A site that combines an exposed β-strand edge with a partly hydrophobic helix poses a double chemical problem. A binder must satisfy backbone hydrogen bonds while fitting side chains against the neighboring surface, and it pays for any polar group it buries without a partner. Here the site belongs to a TonB C-terminal domain-containing protein from Hymenobacter, and the binder is a 64-residue minibinder. All structures and binding outcomes below are computed predictions, not measurements.

Target sequence: MRLILLGLLLLSSVAGRAQTIGKHYTFEAIDRQIEGKVQVSYALDRQGRVIPDSTRVLQGLGYGLDARAVQVINDPATLVIPPTALALARRSEQPARFTAPVVFALKDLSPRDWSDYYVLKGDKALAEANPARALSYYDLALGRYKKNGQACAGMAKAFTSQGKPEEAAKYTELANKYSMAVR

Starting binder: MNEDEAKKFLEKKFGKVEILFEFLYDDPKTGKILRFVFFKANGSLYVFIVPQEDSSKWKIERLD

Here is the predicted structure of the unmutated complex.
């Protein structure tokens, strides 16, 4: 049994989990409820770093997710390289090539990610001059994340559009409060 | 043998399995492509290594 395979399994962070990619989801993919795997090929140098410009999408999902999957692979802050892949990369003088899925699943969206999605829906409704529908979406956003300052700001804009300045002022105050608290 | 076929194969051998992660490795020295599937079964940890050119030459190693 190879030591590198044992080392991999002693680290819970590498135990077969797809990377959490909720912040890499696109608005269009969430709106259309797209889930699946983007199959990505990449090369590692002997230090286990992704080689610039080696990353290729072999099988995509569309809806902007393919470019986001490349960003995940190319960003060392978001990519977790399994110790087994690192050990394999070190066994060759030539760059080792790997293929792995980047998994997009709606269950991986946080309450805050969902809330931000609903803010964008509300913003679209405001752009269409429909403040009543915007209020409904901003309410859904606040239902997912109570302290969403952007949702509160959207509420204020929608109430202003309806000629309701007292309600707008209340939500302006909440937006300022939650902007200071979100740090 | 693809990812789904590998899971079914392991289920026949071990019953309930939990796939932890997998990847394809393209060995630059030999040109061989190997699938590595890390899985949990019956309280133990394993790796399933499958040559893509001939899946009959698979190996399973217990890791724990």
């Amino acid at each position: 049994m190879r030591l590198i395979l044992l080392g991999l399994l002693l680290l819970s962070s590498v135990a077969g989990r797809a990377q959490t990619i909720g912040k890499h989801y696109t608005f269009e993919a969430i709106d259309r409820q797209i889930e699946g795997k983007v199959q990505v090929s990449y090369a590692l140098d002997r230090q286990g770093r992704v080689i610039p410009d080696s990353t290729r999408v072999l099988q995509g999902l569309g809806y902007g997710l393919d470019a986001r999957a490349v960003q995940v692979i190319n960003d060392p802050a978001t990519l977790v390289i399994p110790p087994t892949a690192l050990a394999l990369a070190r066994r060759s003088e030539q760059p080792a090539r790997f293929t792995a899925p980047v998994v997009f699943a709606l269950k991986d969206l946080s309450p805050r990610d969902w809330s931000d999605y609903y803010v964008l829906k509300g913003d679209k409704a405001l752009a269409e001059a429909n403040p009543a529908r915007a209020l409904s979406y901003y309410d859904l956003a606040l239902g997912r994340y109570k302290k969403n300052g952007q949702a509160c700001a959207g509420m204020a804009k929608a109430f202003t559009s309806q000629g309701k300045p007292e309600e707008a002022a209340k939500y302006t105050e909440l937006a300022n409060k939650y902007s200071m608290a979100v740090r | 043998m693809n990812e789904d076929e590998a899971k079914k194969f392991l289920e026949k051998k071990f019953g309930k399995v939990e796939i932890l992660f997998e990847f394809l490795y393209d060995d630059p020295k030999t040109g061989k492509i190997l699938r590595f599937v890390f899985f949990k079964a019956n309280g133990s940890l394993y790796v399933f290594i499958v040559p893509q050119e001939d899946s009959s030459k698979w190996k399973i190693e217990r890791l724990d």

Each variant makes substitutions in the incumbent, the best binder so far. Residues belong to the binder unless marked as the target's.

## Variant 1

Helix residue Glu3 forms a salt bridge with target Lys37, Glu22 grazes target Pro101, and Val47 makes no steady contact. Do Glu3Lys, Glu22Val and Val47Ala improve binding?

Prediction: No, binding is expected to weaken. The variant cannot be placed reliably on the target. Repulsion between two lysines is a plausible cause, though the three substitutions are not separated.

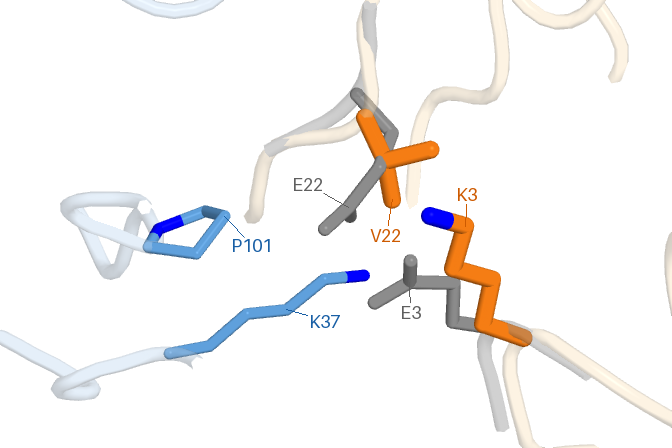
Glu3Lys and Glu22Val are laid onto the earlier pose near target Lys37 and Pro101, with old side chains gray, new ones orange and target residues blue. The close-ups each come from a single predicted structure, whose polar contacts are dashed; the text follows the consensus of the predictions, so the two can differ.

## Variant 2

On the first strand, Phe23 rests against target Thr84, Ala85, Leu88 and Phe98, while loop residue Leu63 meets target Leu5. Do Phe23Leu and Leu63Trp sacrifice binding strength?

Prediction: Yes, predicted strength falls. No trustworthy pose emerges. Leucine may underfill the space the ring occupies, or tryptophan may crowd its surroundings.

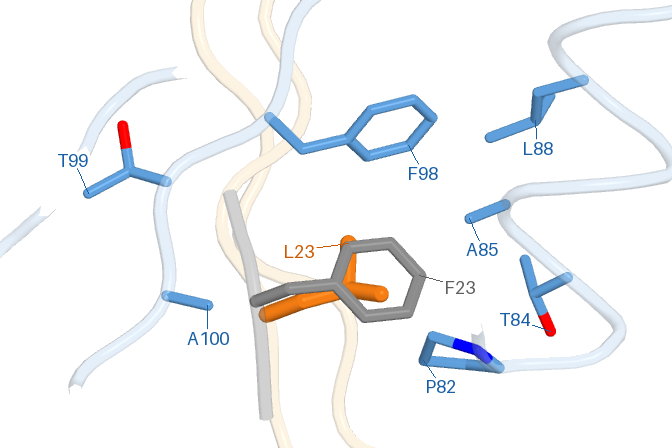
Phe23Leu is shown with target Thr84, Ala85, Leu88 and Phe98.

## Variant 3

Phe23 spans the target's helix and strand, while second-strand Arg35 has no steady target partner. Are Phe23Tyr and Arg35Tyr bad news for binding?

Prediction: Yes, modelled binding suffers. The pose is too uncertain for contacts to explain why, and neither substitution can be blamed alone.

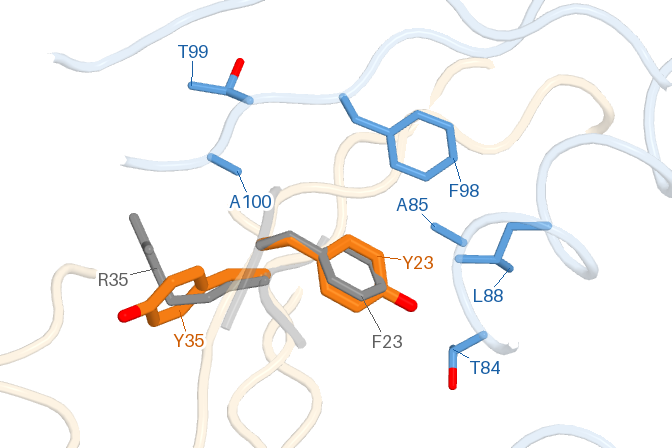
Phe23Tyr and Arg35Tyr are laid onto the earlier pose near target Thr84, Leu88 and Phe98.

## Variant 4

Phe21 touches target Val14 and Pro82, Tyr25 touches target Leu88 and Phe98, and second-strand Phe38 touches target Leu5 and Thr84. Do Phe21Tyr, Tyr25Phe and Phe38Asp make a better binder?

Prediction: Yes, a far better one as computed, and it becomes the incumbent. Tyr21 lies against target Val80, Pro82 and Pro83 and hydrogen-bonds to the backbone of target Ser13. Phe25 keeps the old ring's partners. Asp38 touches and hydrogen-bonds to target Thr84, which Val47 now also reaches. Giving that threonine a polar partner and covering the prolines may both help, but the credit belongs to the set.

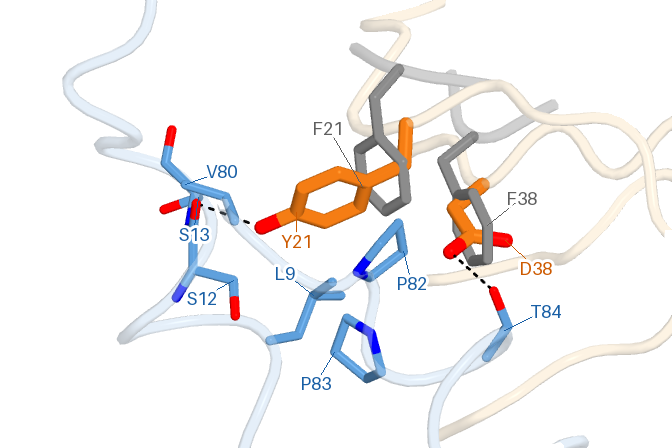
Phe21Tyr and Phe38Asp are shown with target Ser13, Val80, Pro82, Pro83 and Thr84.

## Variant 5

Phe23 now contacts target Pro82, Thr84, Ala85, Leu88 and Phe98, and Leu63 still meets target Leu5. Do Phe23Met and Leu63Met improve binding?

Prediction: No, predicted binding is worse. Met23 loses target Pro82 and Leu88, and Met63 moves to target Thr84. A flexible chain probably fills the space at position 23 less well than a broad ring.

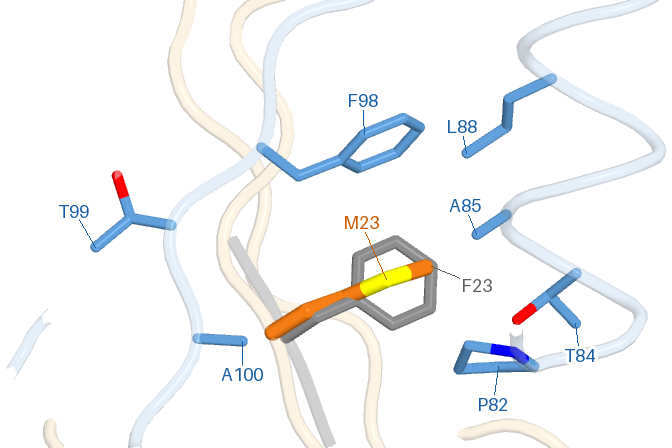
Phe23Met is shown with target Pro82, Thr84, Leu88 and Phe98.

## Variant 6

Phe25 leans on target Leu88 and Phe98, and second-strand Phe36 shares that leucine. Do Phe25Ile and Phe36Leu sacrifice binding strength?

Prediction: Yes, the expected loss is large. No dependable pose is found. Both replacements remain hydrophobic, which suggests that ring size or shape matters at one or both positions.

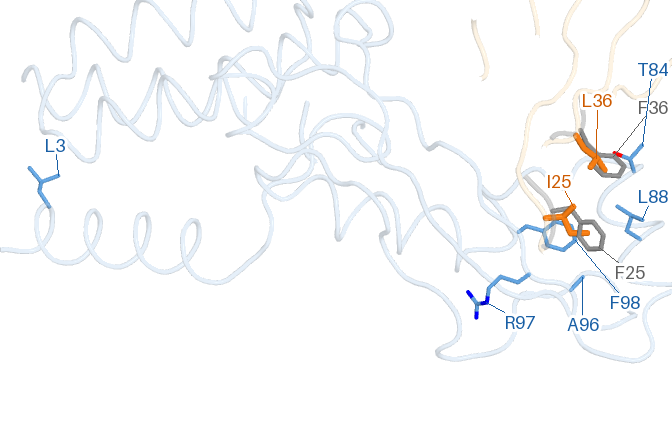
Phe25Ile and Phe36Leu are shown with target Leu88 and Phe98.

## Variant 7

Glu22 grazes target Pro101, Phe23 sits between the target's helix and strand, and Leu24 meets target Thr99 through both packing and a backbone hydrogen bond. Are Glu22Ala, Phe23Met and Leu24Glu bad news for binding?

Prediction: Yes, computed binding suffers badly. The binder's placement is uncertain. Losing the ring and putting a charge beside it may together undermine the first strand's fit.

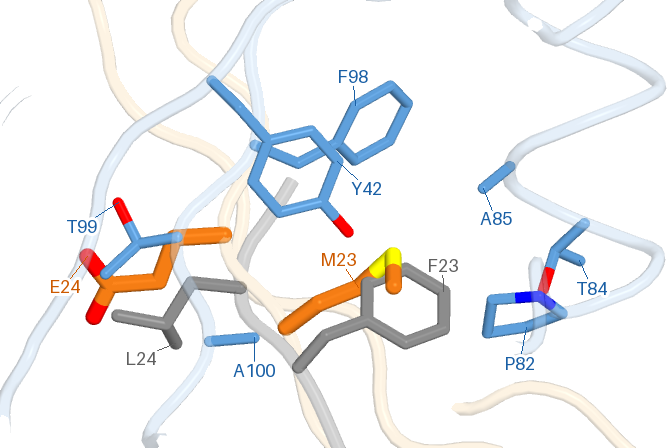
Phe23Met and Leu24Glu are shown with target Thr84, Phe98 and Thr99.

## Variant 8

Loop residue Pro28 brushes target Gln94, fourth-strand Glu61 brushes target Met1 and Arg2, and Leu63 rests on target Leu5. Do Pro28Val, Glu61His and Leu63Ala make a better binder?

Prediction: No, it is modelled as far worse. The pose shifts, Val28 and Ala63 make no steady contact, and His61 only grazes target Met1. The loss of leucine's bulk or proline's rigidity could be responsible.

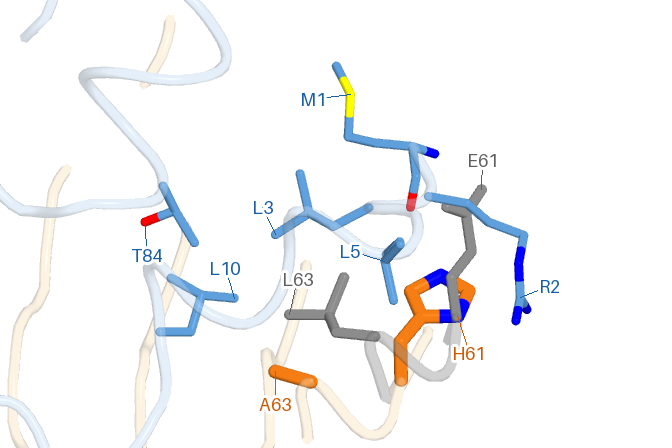
Leu63Ala and Glu61His are shown with target Met1, Arg2 and Leu5.

## Variant 9

Phe25 contacts target Leu88 and Phe98, while Glu61 just reaches target Met1 and Arg2. Do Phe25Tyr and Glu61Trp improve binding?

Prediction: No, predicted binding stays about the same, and the incumbent stands. Tyr25 keeps both partners, Trp61 has no steady one, and Glu3 gains packing against target Lys37. Position 25 appears to accept either ring.

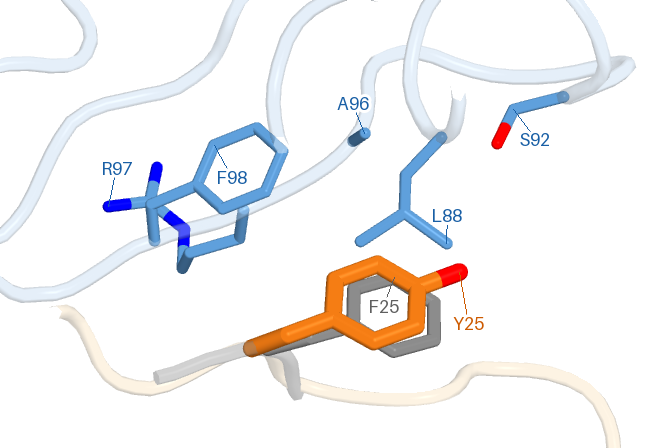
Phe25Tyr is shown with target Leu88, Ser92 and Phe98.

## Variant 10

Phe23 nestles among target Pro82, Thr84, Ala85, Leu88 and Phe98, while second-strand Ile33 makes no steady contact. Do Phe23Tyr and Ile33Thr sacrifice binding strength?

Prediction: No, predicted strength improves, and this becomes the incumbent. Tyr23 hydrogen-bonds to target Thr84 and the backbone of target Ala85, and its packing extends to target Ala100. Thr33 has no steady target partner. Leu63 gains target Thr84, while Asp26 stops packing against target Arg97.

The hydroxyl probably adds polar bonds without giving up the ring's fit, although Ile33Thr may contribute indirectly. Phe23Tyr also appears in the weaker variant 3, so its companion substitution or the surrounding design seems to matter.

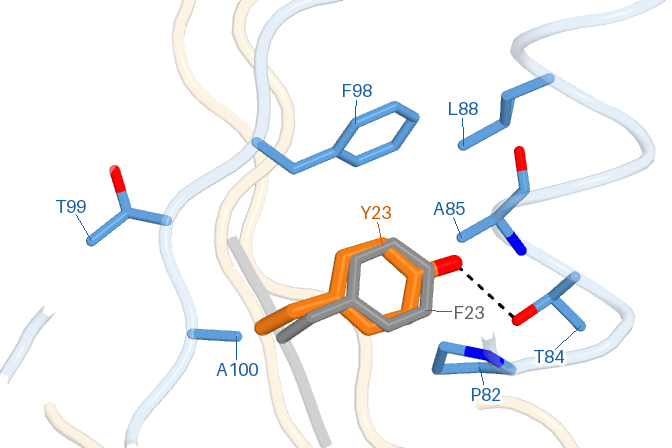
Phe23Tyr is shown with target Thr84, Ala85, Phe98 and Ala100.

## Variant 11

Glu22 skims target Ala100 and Pro101, and third-strand Leu45 has no steady contact in the incumbent. Are Glu22Asp and Leu45Lys bad news for binding?

Prediction: No, the computed effect is about neutral, and neither is kept. Asp22 grazes target Pro101 and Lys45 finds no lasting partner, so both positions seem peripheral.

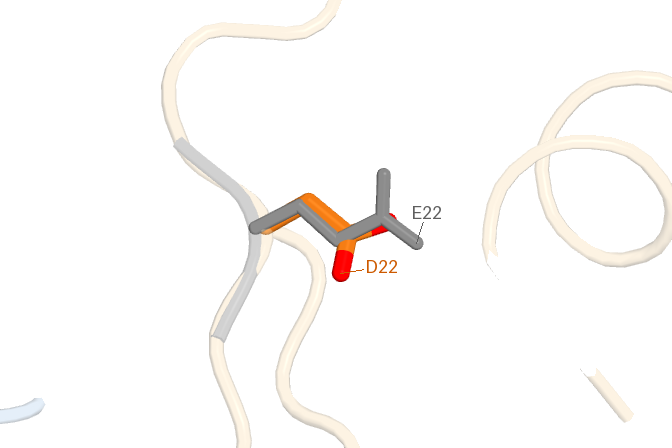
Glu22Asp is shown with no target residue close enough to draw.

## Variant 12

Glu3 pairs with target Lys37, Leu24 lies against target Thr99, and Leu63 touches target Thr84. Do Glu3Asp, Leu24Glu and Leu63Val make a better binder?

Prediction: No, a far worse one is expected. Asp3 keeps the salt bridge, Glu24 keeps the backbone hydrogen bond, and Asp26 regains packing against target Arg97. However, the packing supplied by both leucines disappears, which is the likeliest cost.

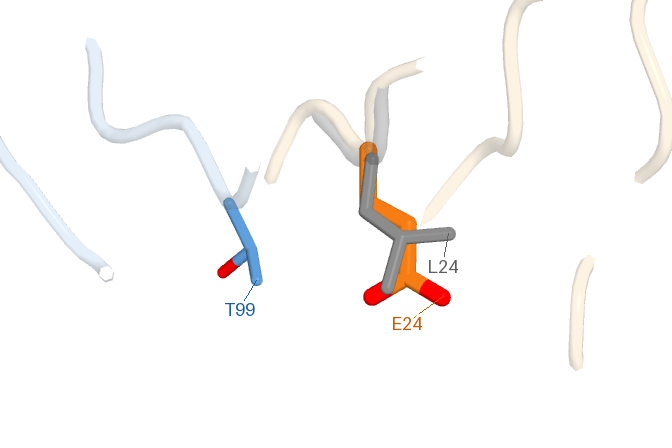
Leu24Glu is shown beside target Thr99, with the old binder laid onto the new pose.

## Variant 13

Glu22 lightly touches target Ala100 and Pro101, while third-strand Pro51 makes no steady contact. Do Glu22Asp and Pro51Asn improve binding?

Prediction: No, modelled binding is about unchanged, and the incumbent remains. Asp22 brushes target Pro101, and Asn51 gains no steady partner. Tyr23 loses target Ala100, which suggests that this contact is dispensable.

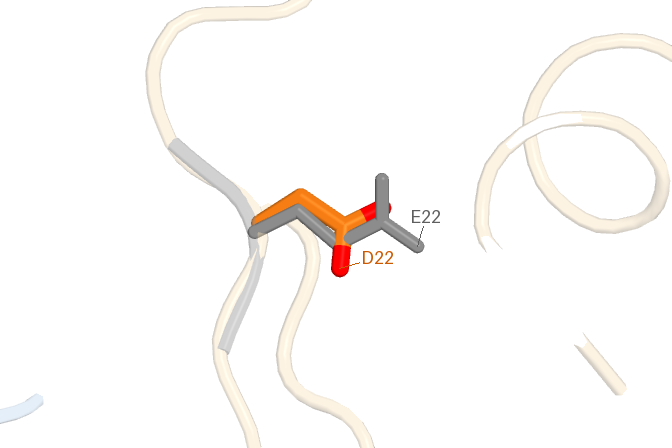
Glu22Asp is shown, with the target too distant to appear.

## Variant 14

Leu24 meets target Thr99, Phe25 covers target Leu88 and Phe98, and Phe36 also touches target Leu88. Do Leu24Ile, Phe25Asp and Phe36Tyr sacrifice binding strength?

Prediction: Yes, predicted strength drops sharply. No reliable complex emerges. Aspartate is costly to strip of water against a hydrophobic patch, making it the leading suspect, though it is not tested alone.

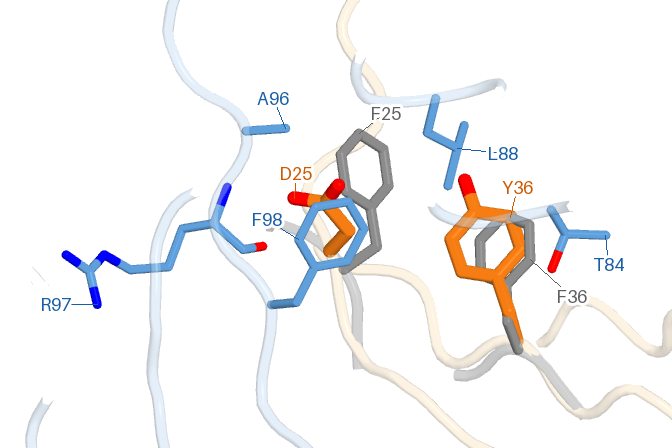
Phe25Asp and Phe36Tyr are laid onto the earlier pose near target Leu88 and Phe98.

## Variant 15

Phe25 rests on target Leu88 and Phe98, and Asp26 shares a backbone hydrogen bond with target Arg97. Are Phe25Asp and Asp26Trp bad news for binding?

Prediction: Yes, binding is expected to suffer greatly. The pose is again unresolved. This strengthens the case against charge at position 25, although the bulky tryptophan may also interfere.

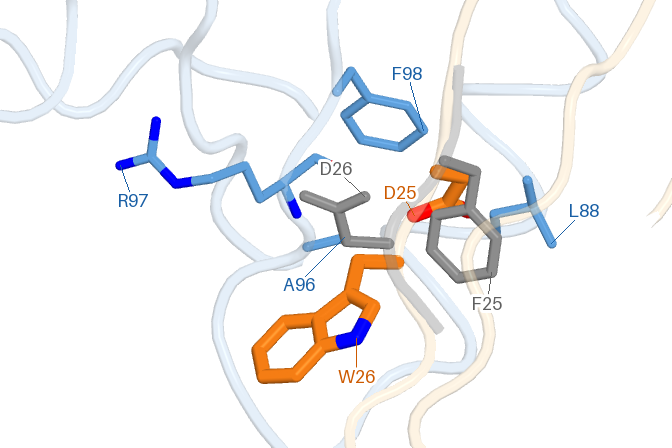
Phe25Asp and Asp26Trp are laid onto the earlier pose near target Leu88, Arg97 and Phe98.

## Variant 16

Leu24 and Asp26 pair backbone to backbone with target Thr99 and Arg97, respectively. Do Leu24Phe and Asp26Asn make a better binder?

Prediction: No, it is computed to be far worse. Both backbone bonds survive, Asn26 adds a hydrogen bond to target Thr99, and Phe36 reaches target Thr84. Yet the pose shifts: Phe24 does not pack against target Thr99, Tyr23 loses its bond to target Thr84 and its contact with target Ala100, and Asp38 stops packing against target Thr84. The new contacts apparently cannot repay that disruption.

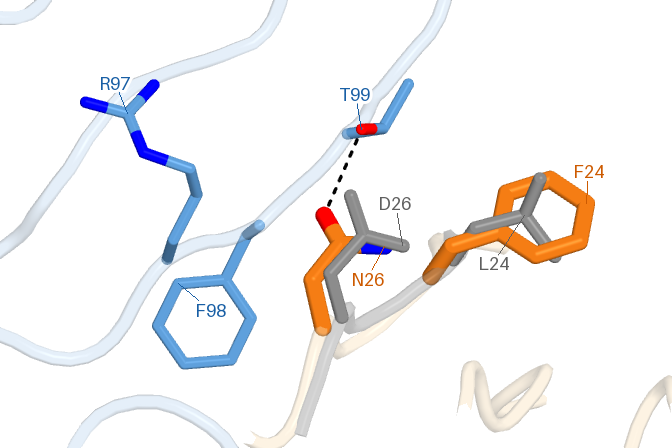
Leu24Phe and Asp26Asn are shown near target Arg97, Phe98 and Thr99, with the old binder laid onto the new pose.

## Variant 17

Tyr21 covers target Val80, Pro82 and Pro83, while Leu24 and Asp26 hold target Thr99 and Arg97. Do Tyr21His, Leu24Asp and Asp26Glu improve binding?

Prediction: No, predicted binding weakens. His21 keeps only target Pro82, and Asp24 keeps only its backbone bond. Glu26 retains its own and packs against target Arg97, and Tyr23 adds packing against target Thr84. The losses at positions 21 and 24 probably outweigh these gains.

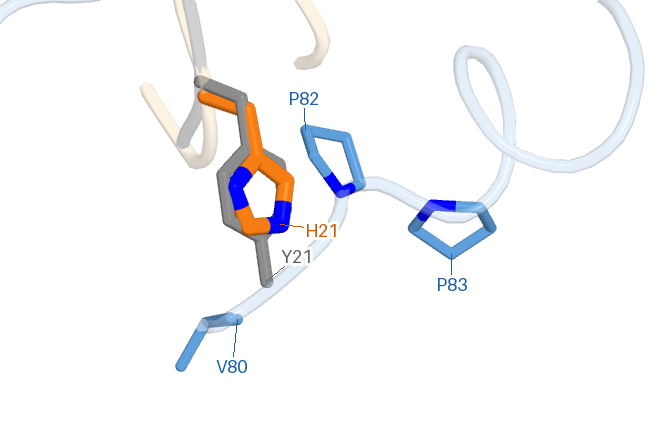
Tyr21His is shown with target Val80, Pro82 and Pro83.

## What this target wants

The best design is variant 10, predicted to bind far better than the start, with a confidently modelled interface. It carries Phe21Tyr, Phe23Tyr, Tyr25Phe, Ile33Thr and Phe38Asp.

Final binder: MNEDEAKKFLEKKFGKVEILYEYLFDDPKTGKTLRFVDFKANGSLYVFIVPQEDSSKWKIERLD

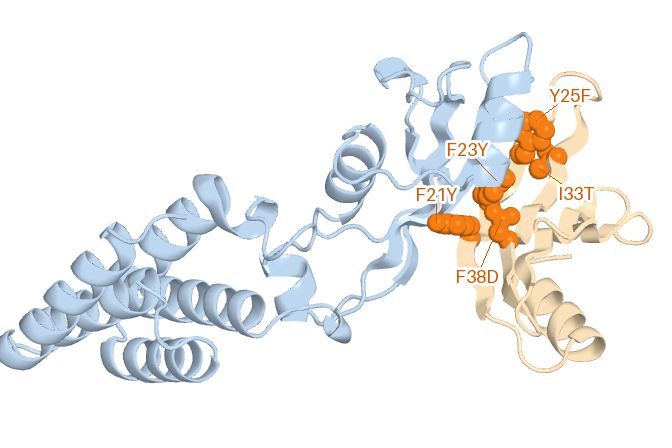
The final complex is shown with the target pale blue, the binder pale orange and side chains that differ from the start as orange spheres.

The predictions favor a first strand that pairs with target Thr99 and Arg97 through the backbone of positions 24 and 26, and presents aromatic rings at alternating positions. Tyr21 covers target Val80, Pro82 and Pro83. Tyr23 fits between helix and strand while hydrogen-bonding to target Thr84 and Ala85. Phenylalanine or tyrosine at 25 covers target Leu88 and Phe98, with Phe36 sharing the leucine. The favored design also keeps Leu24 against target Thr99, surrounds target Thr84 with polar Asp38 and nonpolar Val47 and Leu63, and pairs Glu3 with target Lys37.

Positions 22, 45 and 51 appear to tolerate some polar replacements. The predictions disfavor variants that remove the rings at 23, 25 or 36, put an acid at 24 or 25, enlarge 24, shorten 63 or reverse the charge at 3. Because the substitutions come in groups, each preference is an inference. The recurring lesson is that backbone pairing can survive while predicted binding falls, so the side-chain packing around it needs to be preserved too.